# Mutating a minibinder against an ESX-1 secretion-associated protein

The chemical problem at this site is how to cover a mostly helical surface where leucines, valines and a tryptophan lie among arginines and glutamates. A binder has to shield the greasy patches from water while accommodating the charges beside them.

The target was an ESX-1 secretion-associated protein from Amycolatopsis, possibly just one domain of it, and the binder was a 64-residue miniprotein. All structures and binding outcomes here were computed, and none was checked by experiment.

Target sequence: MTYKIDGDLDAIMRQSQMISDTVTSLQGVSQRVTGAVVEGVSASSGRWADRLGEVEGNRHGAVTGRVAPAYQEGADGLRAGHATYSEADALAASEGAKADFGIAAQL

Starting binder: SENERKFRKGIEAVILFLEVMEEDGAEELIEEFKKNLGEPSEETFARLIIEFIEAFQEDLEARE

Modelled complex:
């Protein structure tokens, strides 16, 4: 099947780290949006202030409660797949070509 | 004005957020936001922010 697991495995770990770094950046920028929207709300009148606060609160909550965890689960899955394929690769090196299964299915 | 500066900062922060997210179709929204960086009004600020958040929520719902 495929025997590029060692090279692919190193790339998988780097991709996992890139995703984790993106999560950190996303959460920081999300806080910047909240701060800037709050300042704009303080300069706004009437019902726009209430609506803006509501939608922005929902957006930030979705980033922290849904989007960032989903990205982190993706990074965690790459790490778990890396561990699985490293074990399968070691077995394949001793028994032939058994390490074909998970990488194609995840892509 | 000071109010325009606050509105501009909000629009700029959303542009950065969209660039970090980098989803299909975000480029058109980013350009729309950039076109309104000059002298944003309260209405421009409010409508752009709400439009962005509603598009963001639709994208999240589509993933379910």
């Amino acid at each position: 099947m495929t025997y590029k697991i060692d090279g692919d495995l190193d790339a998988i770990m780097r991709q996992s780290q890139m995703i984790s770094d993106t999560v950190t950046s996303l959460q920081g920028v999300s806080q910047r949006v909240t701060g800037a929207v709050v300042e704009g709300v303080s300069a706004s009148s009437g019902r726009w202030a209430d609506r803006l606060g509501e939608v922005e609160g929902n957006r930030h909550g979705a980033v922290t409660g849904r989007v960032a965890p989903a990205y982190q689960e993706g990074a965690d899955g790459l790490r778990a797949g890396h561990a699985t394929y490293s074990e399968a690769d070691a077995l394949a090196a001793s028994e032939g070509a058994k390490a074909d299964f998970g990488i194609a299915a995840q892509l | 004005s000071e109010n325009e500066r606050k509105f501009r900062k909000g629009i700029e922060a959303v542009i950065l957020f969209l660039e970090v997210m980098e989803e299909d179709g975000a480029e058109e929204l980013i350009e729309e936001f950039k076109k309104n960086l000059g002298e944003p009004s309260e209405e421009t600020f409010a409508r752009l922010i709400i439009e962005f958040i509603e598009a963001f929520q639709e994208d999240l719902e589509a993933r379910e």

The binder faced the target with its first and third helices. Each round made one mutation in the parent, meaning the best design up to that point.

## Round 1: E43I

E43I was probably a far worse binder, going by the prediction. The binder's Glu43, in helix 3, had packed against the target's Trp48. With isoleucine there, no reliable complex emerged. A hydrophobic residue beside a tryptophan sounds reasonable, and the contacts did not explain the loss. The starting design remained the parent.

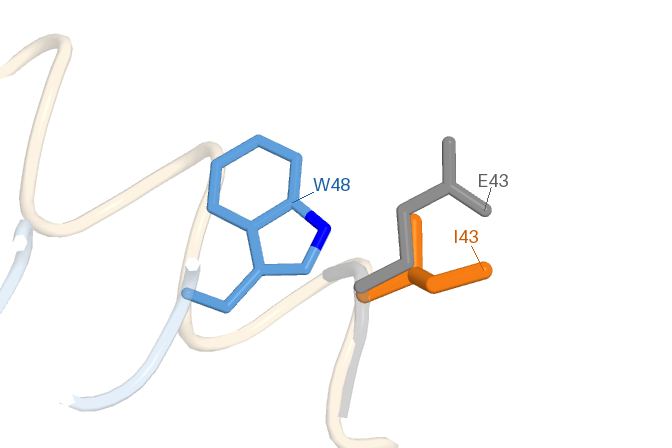
E43I beside the target's Trp48, with the old side chain in gray, the new one in orange and target residues in blue. Throughout, dashed lines are the polar contacts of just the one model drawn; the description keeps to bonds found in a majority of the models.

## Round 2: K6I

K6I yielded a binder predicted to grip the target more firmly than the parent. In helix 1, Lys6 had packed against the target's Glu39, and isoleucine kept that contact while also reaching Ala43. Elsewhere, the binder's Lys9 formed a salt bridge with Glu39, and its Ala13 and Val14 met the target's Arg32 and Val33, respectively. Binder Asn3 loosened from Ala43, and binder Phe45 left the target's Leu52.

A compact, branched side chain may have seated helix 1 better than a flexible lysine. K6I was carried forward.

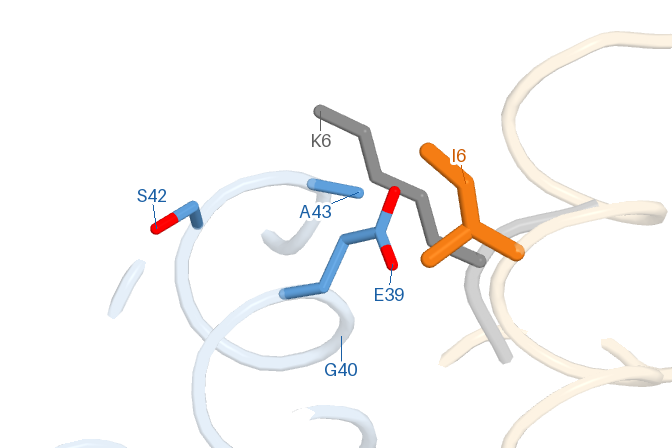
K6I with the target's Glu39, Gly40, Ser42 and Ala43.

## Round 3: I50V

Here I50V lowered predicted binding. The binder's Ile50 had spanned the target's Trp48, Arg51 and Leu52 from helix 3, whereas valine touched only Leu52. The binder's Phe7 and Met21 also lost contact with the target's Ser44 and Val67, respectively. Valine is just one carbon smaller, but that carbon apparently supplied useful reach, and the parent kept isoleucine.

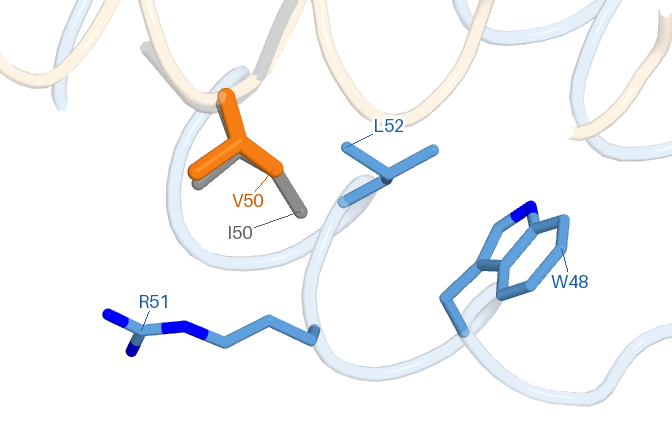
I50V with the target's Trp48, Arg51 and Leu52.

## Round 4: E64V

If tested, E64V would be expected to come out far behind the parent. Glu64, the binder's C-terminal residue, had formed a salt bridge with the target's Arg66, and the valine variant could not be placed with confidence. Valine cannot pair with arginine, so the charge may have helped secure this end of the interface.

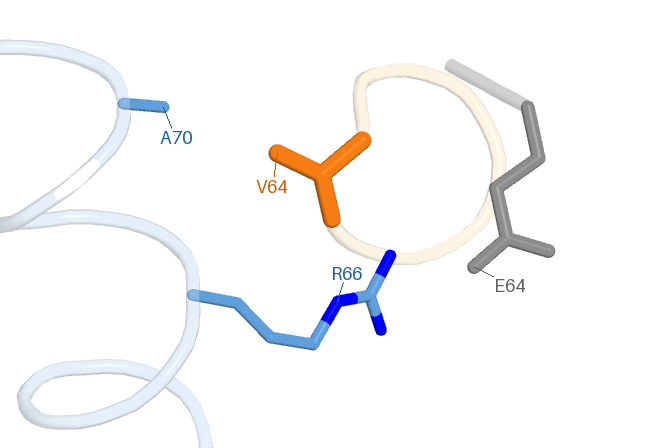
E64V laid onto the parent's pose, near the target's Arg66 and Ala70.

## Round 5: E42D

Benchmarked against the parent, E42D ranked far lower for predicted binding. The binder's Glu42 had packed against the target's Ser44, Ser45 and Trp48, hydrogen bonding to Ser45 and to its backbone. Aspartate gave no dependable binding mode. It retains the charge but is one methylene shorter, which suggests that the carboxylate had to reach a particular spot on this target loop.

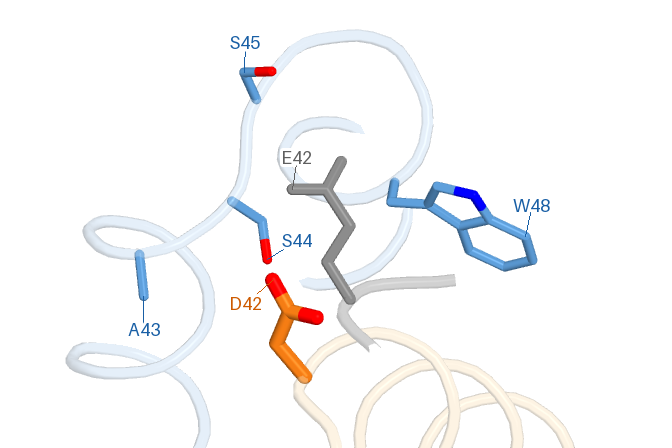
E42D with the target's Ala43, Ser44, Ser45 and Trp48.

## Round 6: F17N

The computed verdict on F17N was a far worse binder. From helix 1, Phe17 had covered the target's Leu26, Val29, Ser30, Val33 and Val63. Asparagine retained only Val29 and Val33, and the binder's Phe7 and Met21 again slipped off the target's Ser44 and Val67. The smaller side chain probably left much of this hydrophobic patch uncovered, and its amide was a poor match for the rest.

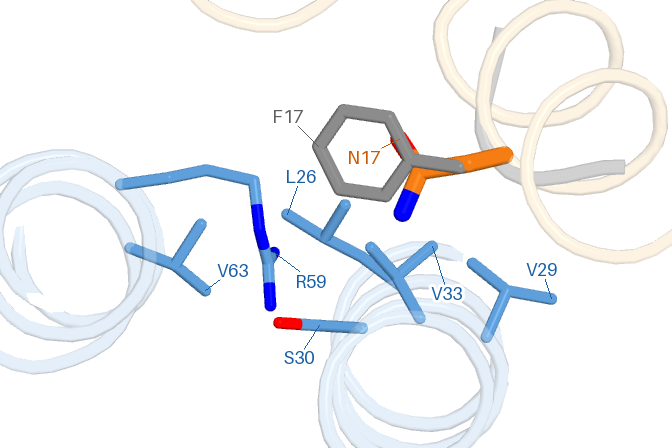
F17N with the target's Leu26, Val29, Ser30, Val33, Arg59 and Val63.

## Round 7: N3F

N3F produced a binder modelled as holding the target far less firmly than the parent. Asn3, near the start of helix 1, had only grazed the target's Ala43, yet phenylalanine left the binder without a convincing placement. The ring may have been too bulky, though such a light contact could not account for the size of the drop.

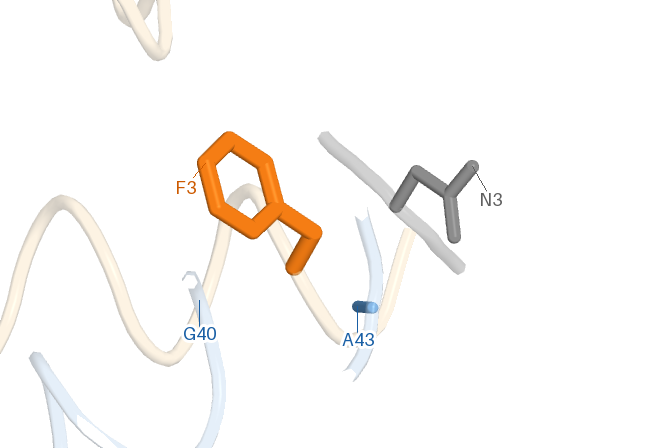
N3F near the target's Gly40 and Ala43.

## Round 8: I49D

I49D sharply reduced predicted binding. The binder's Ile49, in helix 3, had rested against the target's Val37 and Leu52, and no trustworthy complex was found with aspartate. Burying a carboxylate between aliphatic side chains means stripping away its water without offering a polar partner, which was the likely cost here.

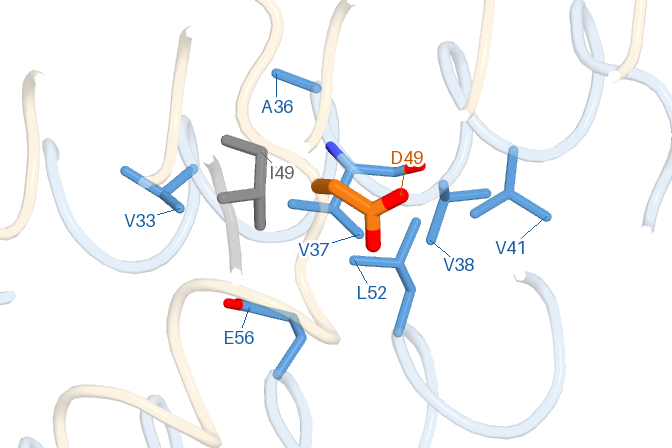
I49D laid onto the parent's pose, among target residues including Val33, Val37, Leu52 and Glu56.

## Round 9: L60E

By the prediction, L60E should trail the parent by a wide margin in a test. Late in helix 3, Leu60 had packed against the target's Val67. Glutamate gave that up and formed a salt bridge with the target's Arg66. The binder also lost its Phe7 contact with Ser44 and its Lys9 salt bridge to Glu39. The new ion pair apparently could not repay the lost packing, perhaps because the binder's Glu64 had already been serving Arg66.

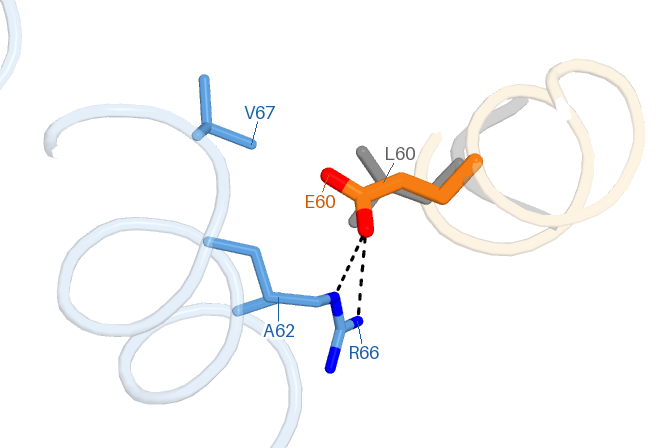
L60E with the target's Ala62, Arg66 and Val67.

## Round 10: A13D

Set against the parent, A13D ranked higher for predicted binding. Ala13, in helix 1, had touched the target's Arg32 and Val33. Aspartate let go of Val33 but kept packing against Arg32 and added a salt bridge to it.

The binder's Phe7 contact with Ser44 and Lys9 bridge to Glu39 disappeared here too, so those losses alone were unlikely to explain round 9. The difference was probably that alanine had little packing to sacrifice and already sat beside a positive charge. A13D joined K6I in the new parent.

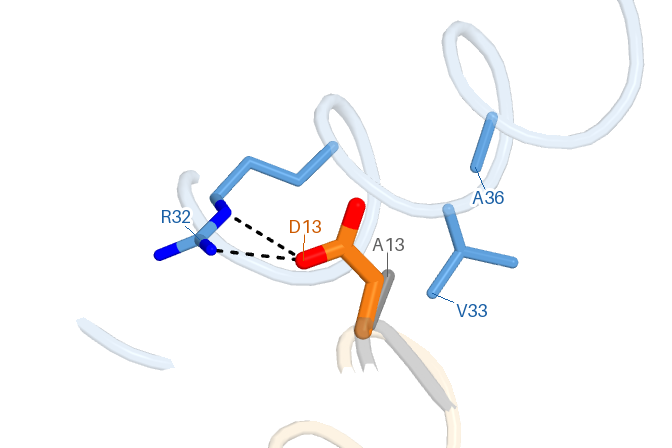
A13D with the target's Arg32, Val33 and Ala36.

## Round 11: F56I

F56I was probably a much poorer binder, according to the model. The binder's Phe56, in helix 3, had lain against the target's Arg59 and Val63, and the isoleucine variant had no well-supported position on the target. Hydrophobicity alone seemed insufficient. A flat ring can lie along an arginine while touching a neighboring valine, a shape that isoleucine cannot reproduce.

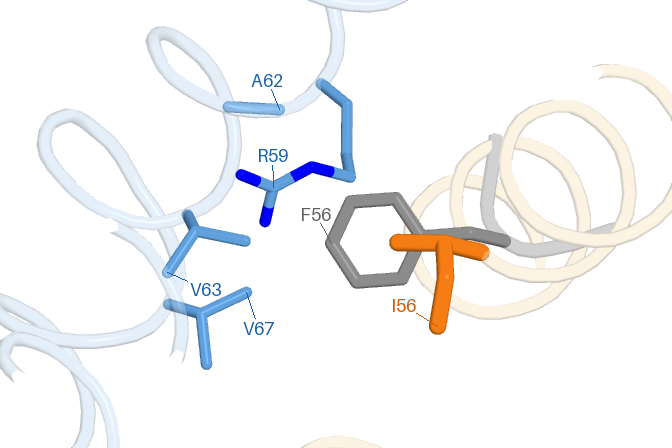
F56I with the target's Arg59, Ala62, Val63 and Val67.

## Round 12: G10I

G10I gave a binder with a far weaker predicted grip than the parent's. Gly10, in helix 1, had only brushed the target's Ala36, and with isoleucine the model could not dock the binder reliably. What looked like a gap to fill may have been a point of close approach between helices, with no room for a side chain.

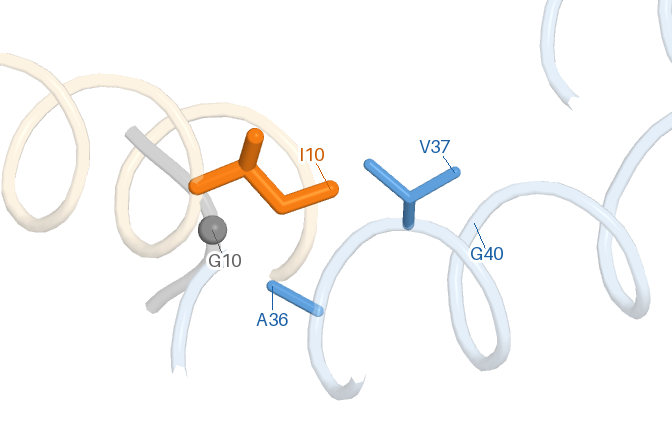
G10I facing the target's Ala36, Val37 and Gly40.

## Round 13: F17L

Here F17L cut predicted binding severely. Leucine replaced the binder ring that had spanned the target's Leu26, Val29, Ser30, Val33 and Val63, and no credible complex resulted. Since both polar asparagine and nonpolar leucine fared badly, this patch probably called for the size and flat shape of phenylalanine.

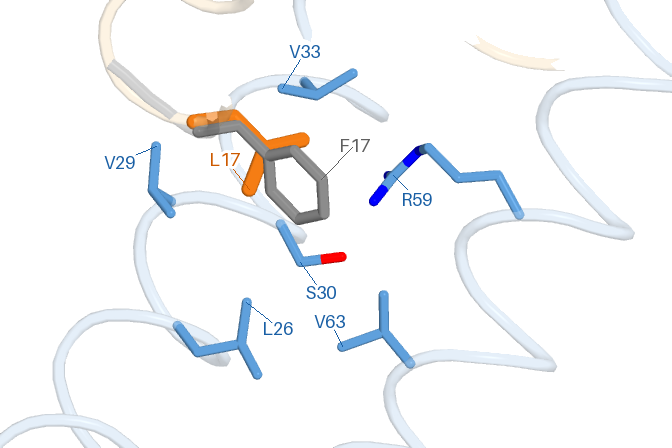
F17L laid onto the parent's pose, with the target's Leu26, Val29, Ser30, Val33, Arg59 and Val63.

## Round 14: F52L

In a test, F52L would be expected to fall behind the parent. The binder's Phe52, in helix 3, had packed against the target's Arg59, while leucine made no consistent target contact.

The surrounding interface shifted too. Binder residues Phe7, Phe17 and Phe45 picked up the target's Ser44, Arg59 and Leu52, respectively, while binder Val20, Ile53 and Phe56 lost Ser25, Glu56 and Val63. That rearrangement apparently did not make up for removing a ring from beside Arg59.

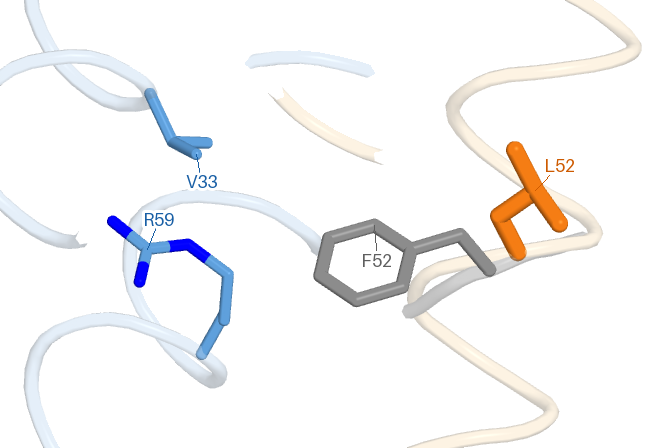
F52L with the target's Val33 and Arg59.

## Round 15: G10S

Compared with the parent, G10S ranked far lower for computed binding. Serine was a modest addition where the binder's Gly10 skimmed the target's Ala36, but it too left the placement uncertain. Together with G10I, this suggested that space was the constraint, since neither a small polar side chain nor a larger greasy one was tolerated.

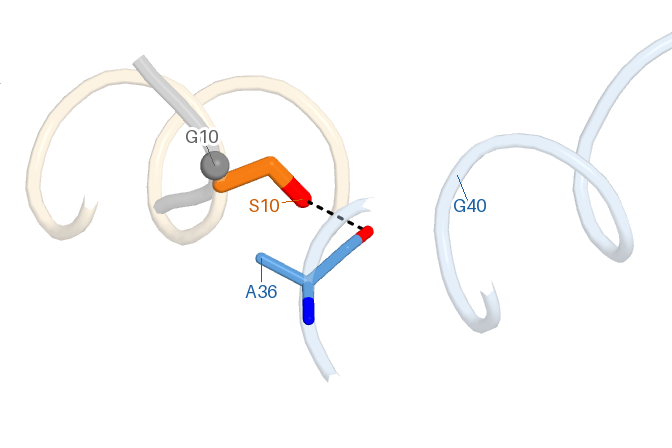
G10S facing the target's Ala36 and Gly40.

## Round 16: F56E

The prediction marked F56E as a far worse binder. Glutamate might in principle have paired with the target's Arg59, but it replaced the binder ring that packed against both Arg59 and Val63, and no reliable arrangement appeared. With isoleucine also unsuccessful, the aromatic surface seemed to be what mattered.

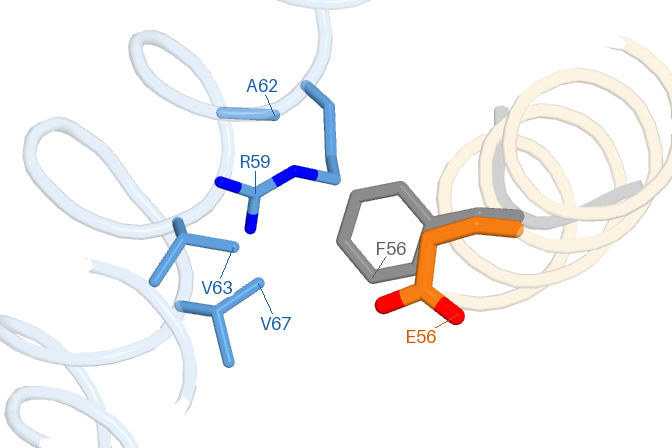
F56E with the target's Arg59, Ala62, Val63 and Val67.

## Round 17: F45S

F45S yielded a binder expected to hold the target far more weakly than the parent. The binder's Phe45, in helix 3, had packed over the target's Gly40, and the serine variant could not be positioned with any certainty. Glycine leaves a hollow on a helix surface that a ring can occupy, and serine was probably too small and polar to fill it.

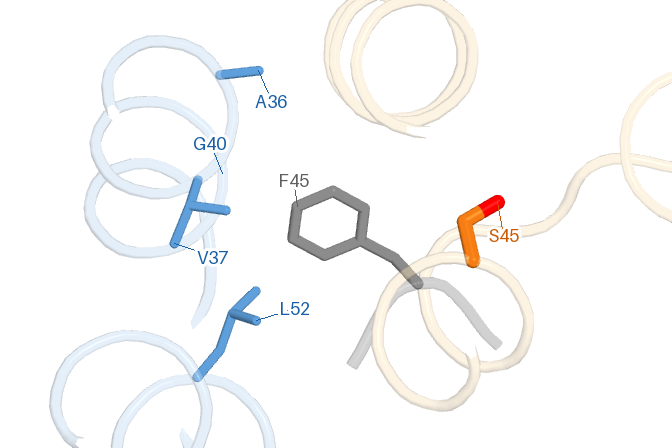
F45S with the target's Ala36, Val37, Gly40 and Leu52.

## What the predictions favored

The best design carried K6I and A13D. It ranked far above the starting binder in predicted binding, with a confidently modelled interface.

Final binder: SENERIFRKGIEDVILFLEVMEEDGAEELIEEFKKNLGEPSEETFARLIIEFIEAFQEDLEARE

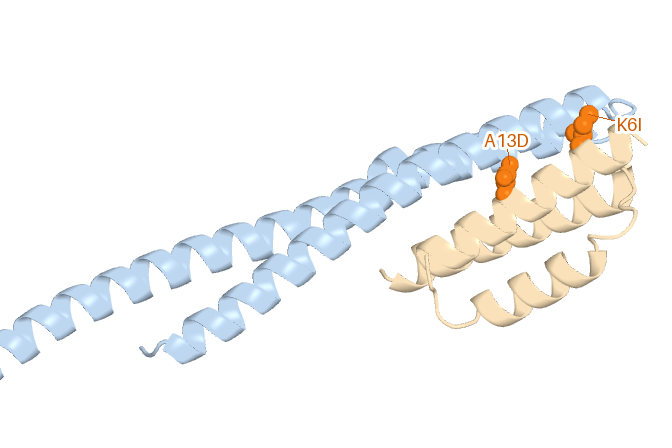
The final complex, with the target in pale blue, the binder in pale orange and the side chains changed from the start as orange spheres.

The predictions favored a hydrophobic center with specific shapes. On the binder, that meant rings at Phe17 for the target's patch around Leu26 and Val33, at Phe45 over Gly40, and at Phe52 and Phe56 along Arg59. It also meant full-sized aliphatic side chains, with binder Ile49 and Ile50 on the target's Leu52, Leu60 on Val67, and Ile6 beside Glu39 and Ala43.

Around that center, they favored well-placed acids: binder Asp13 for the target's Arg32, Glu64 for Arg66, and Glu42 with enough length to reach Ser45. Binder Glu43 and Asn3 were also best left alone, for less clear reasons.

The changes to avoid, by these predictions, were adding a side chain at binder Gly10, shrinking the interface rings or Ile50, and trading substantial hydrophobic packing for a charge, even with a target arginine nearby.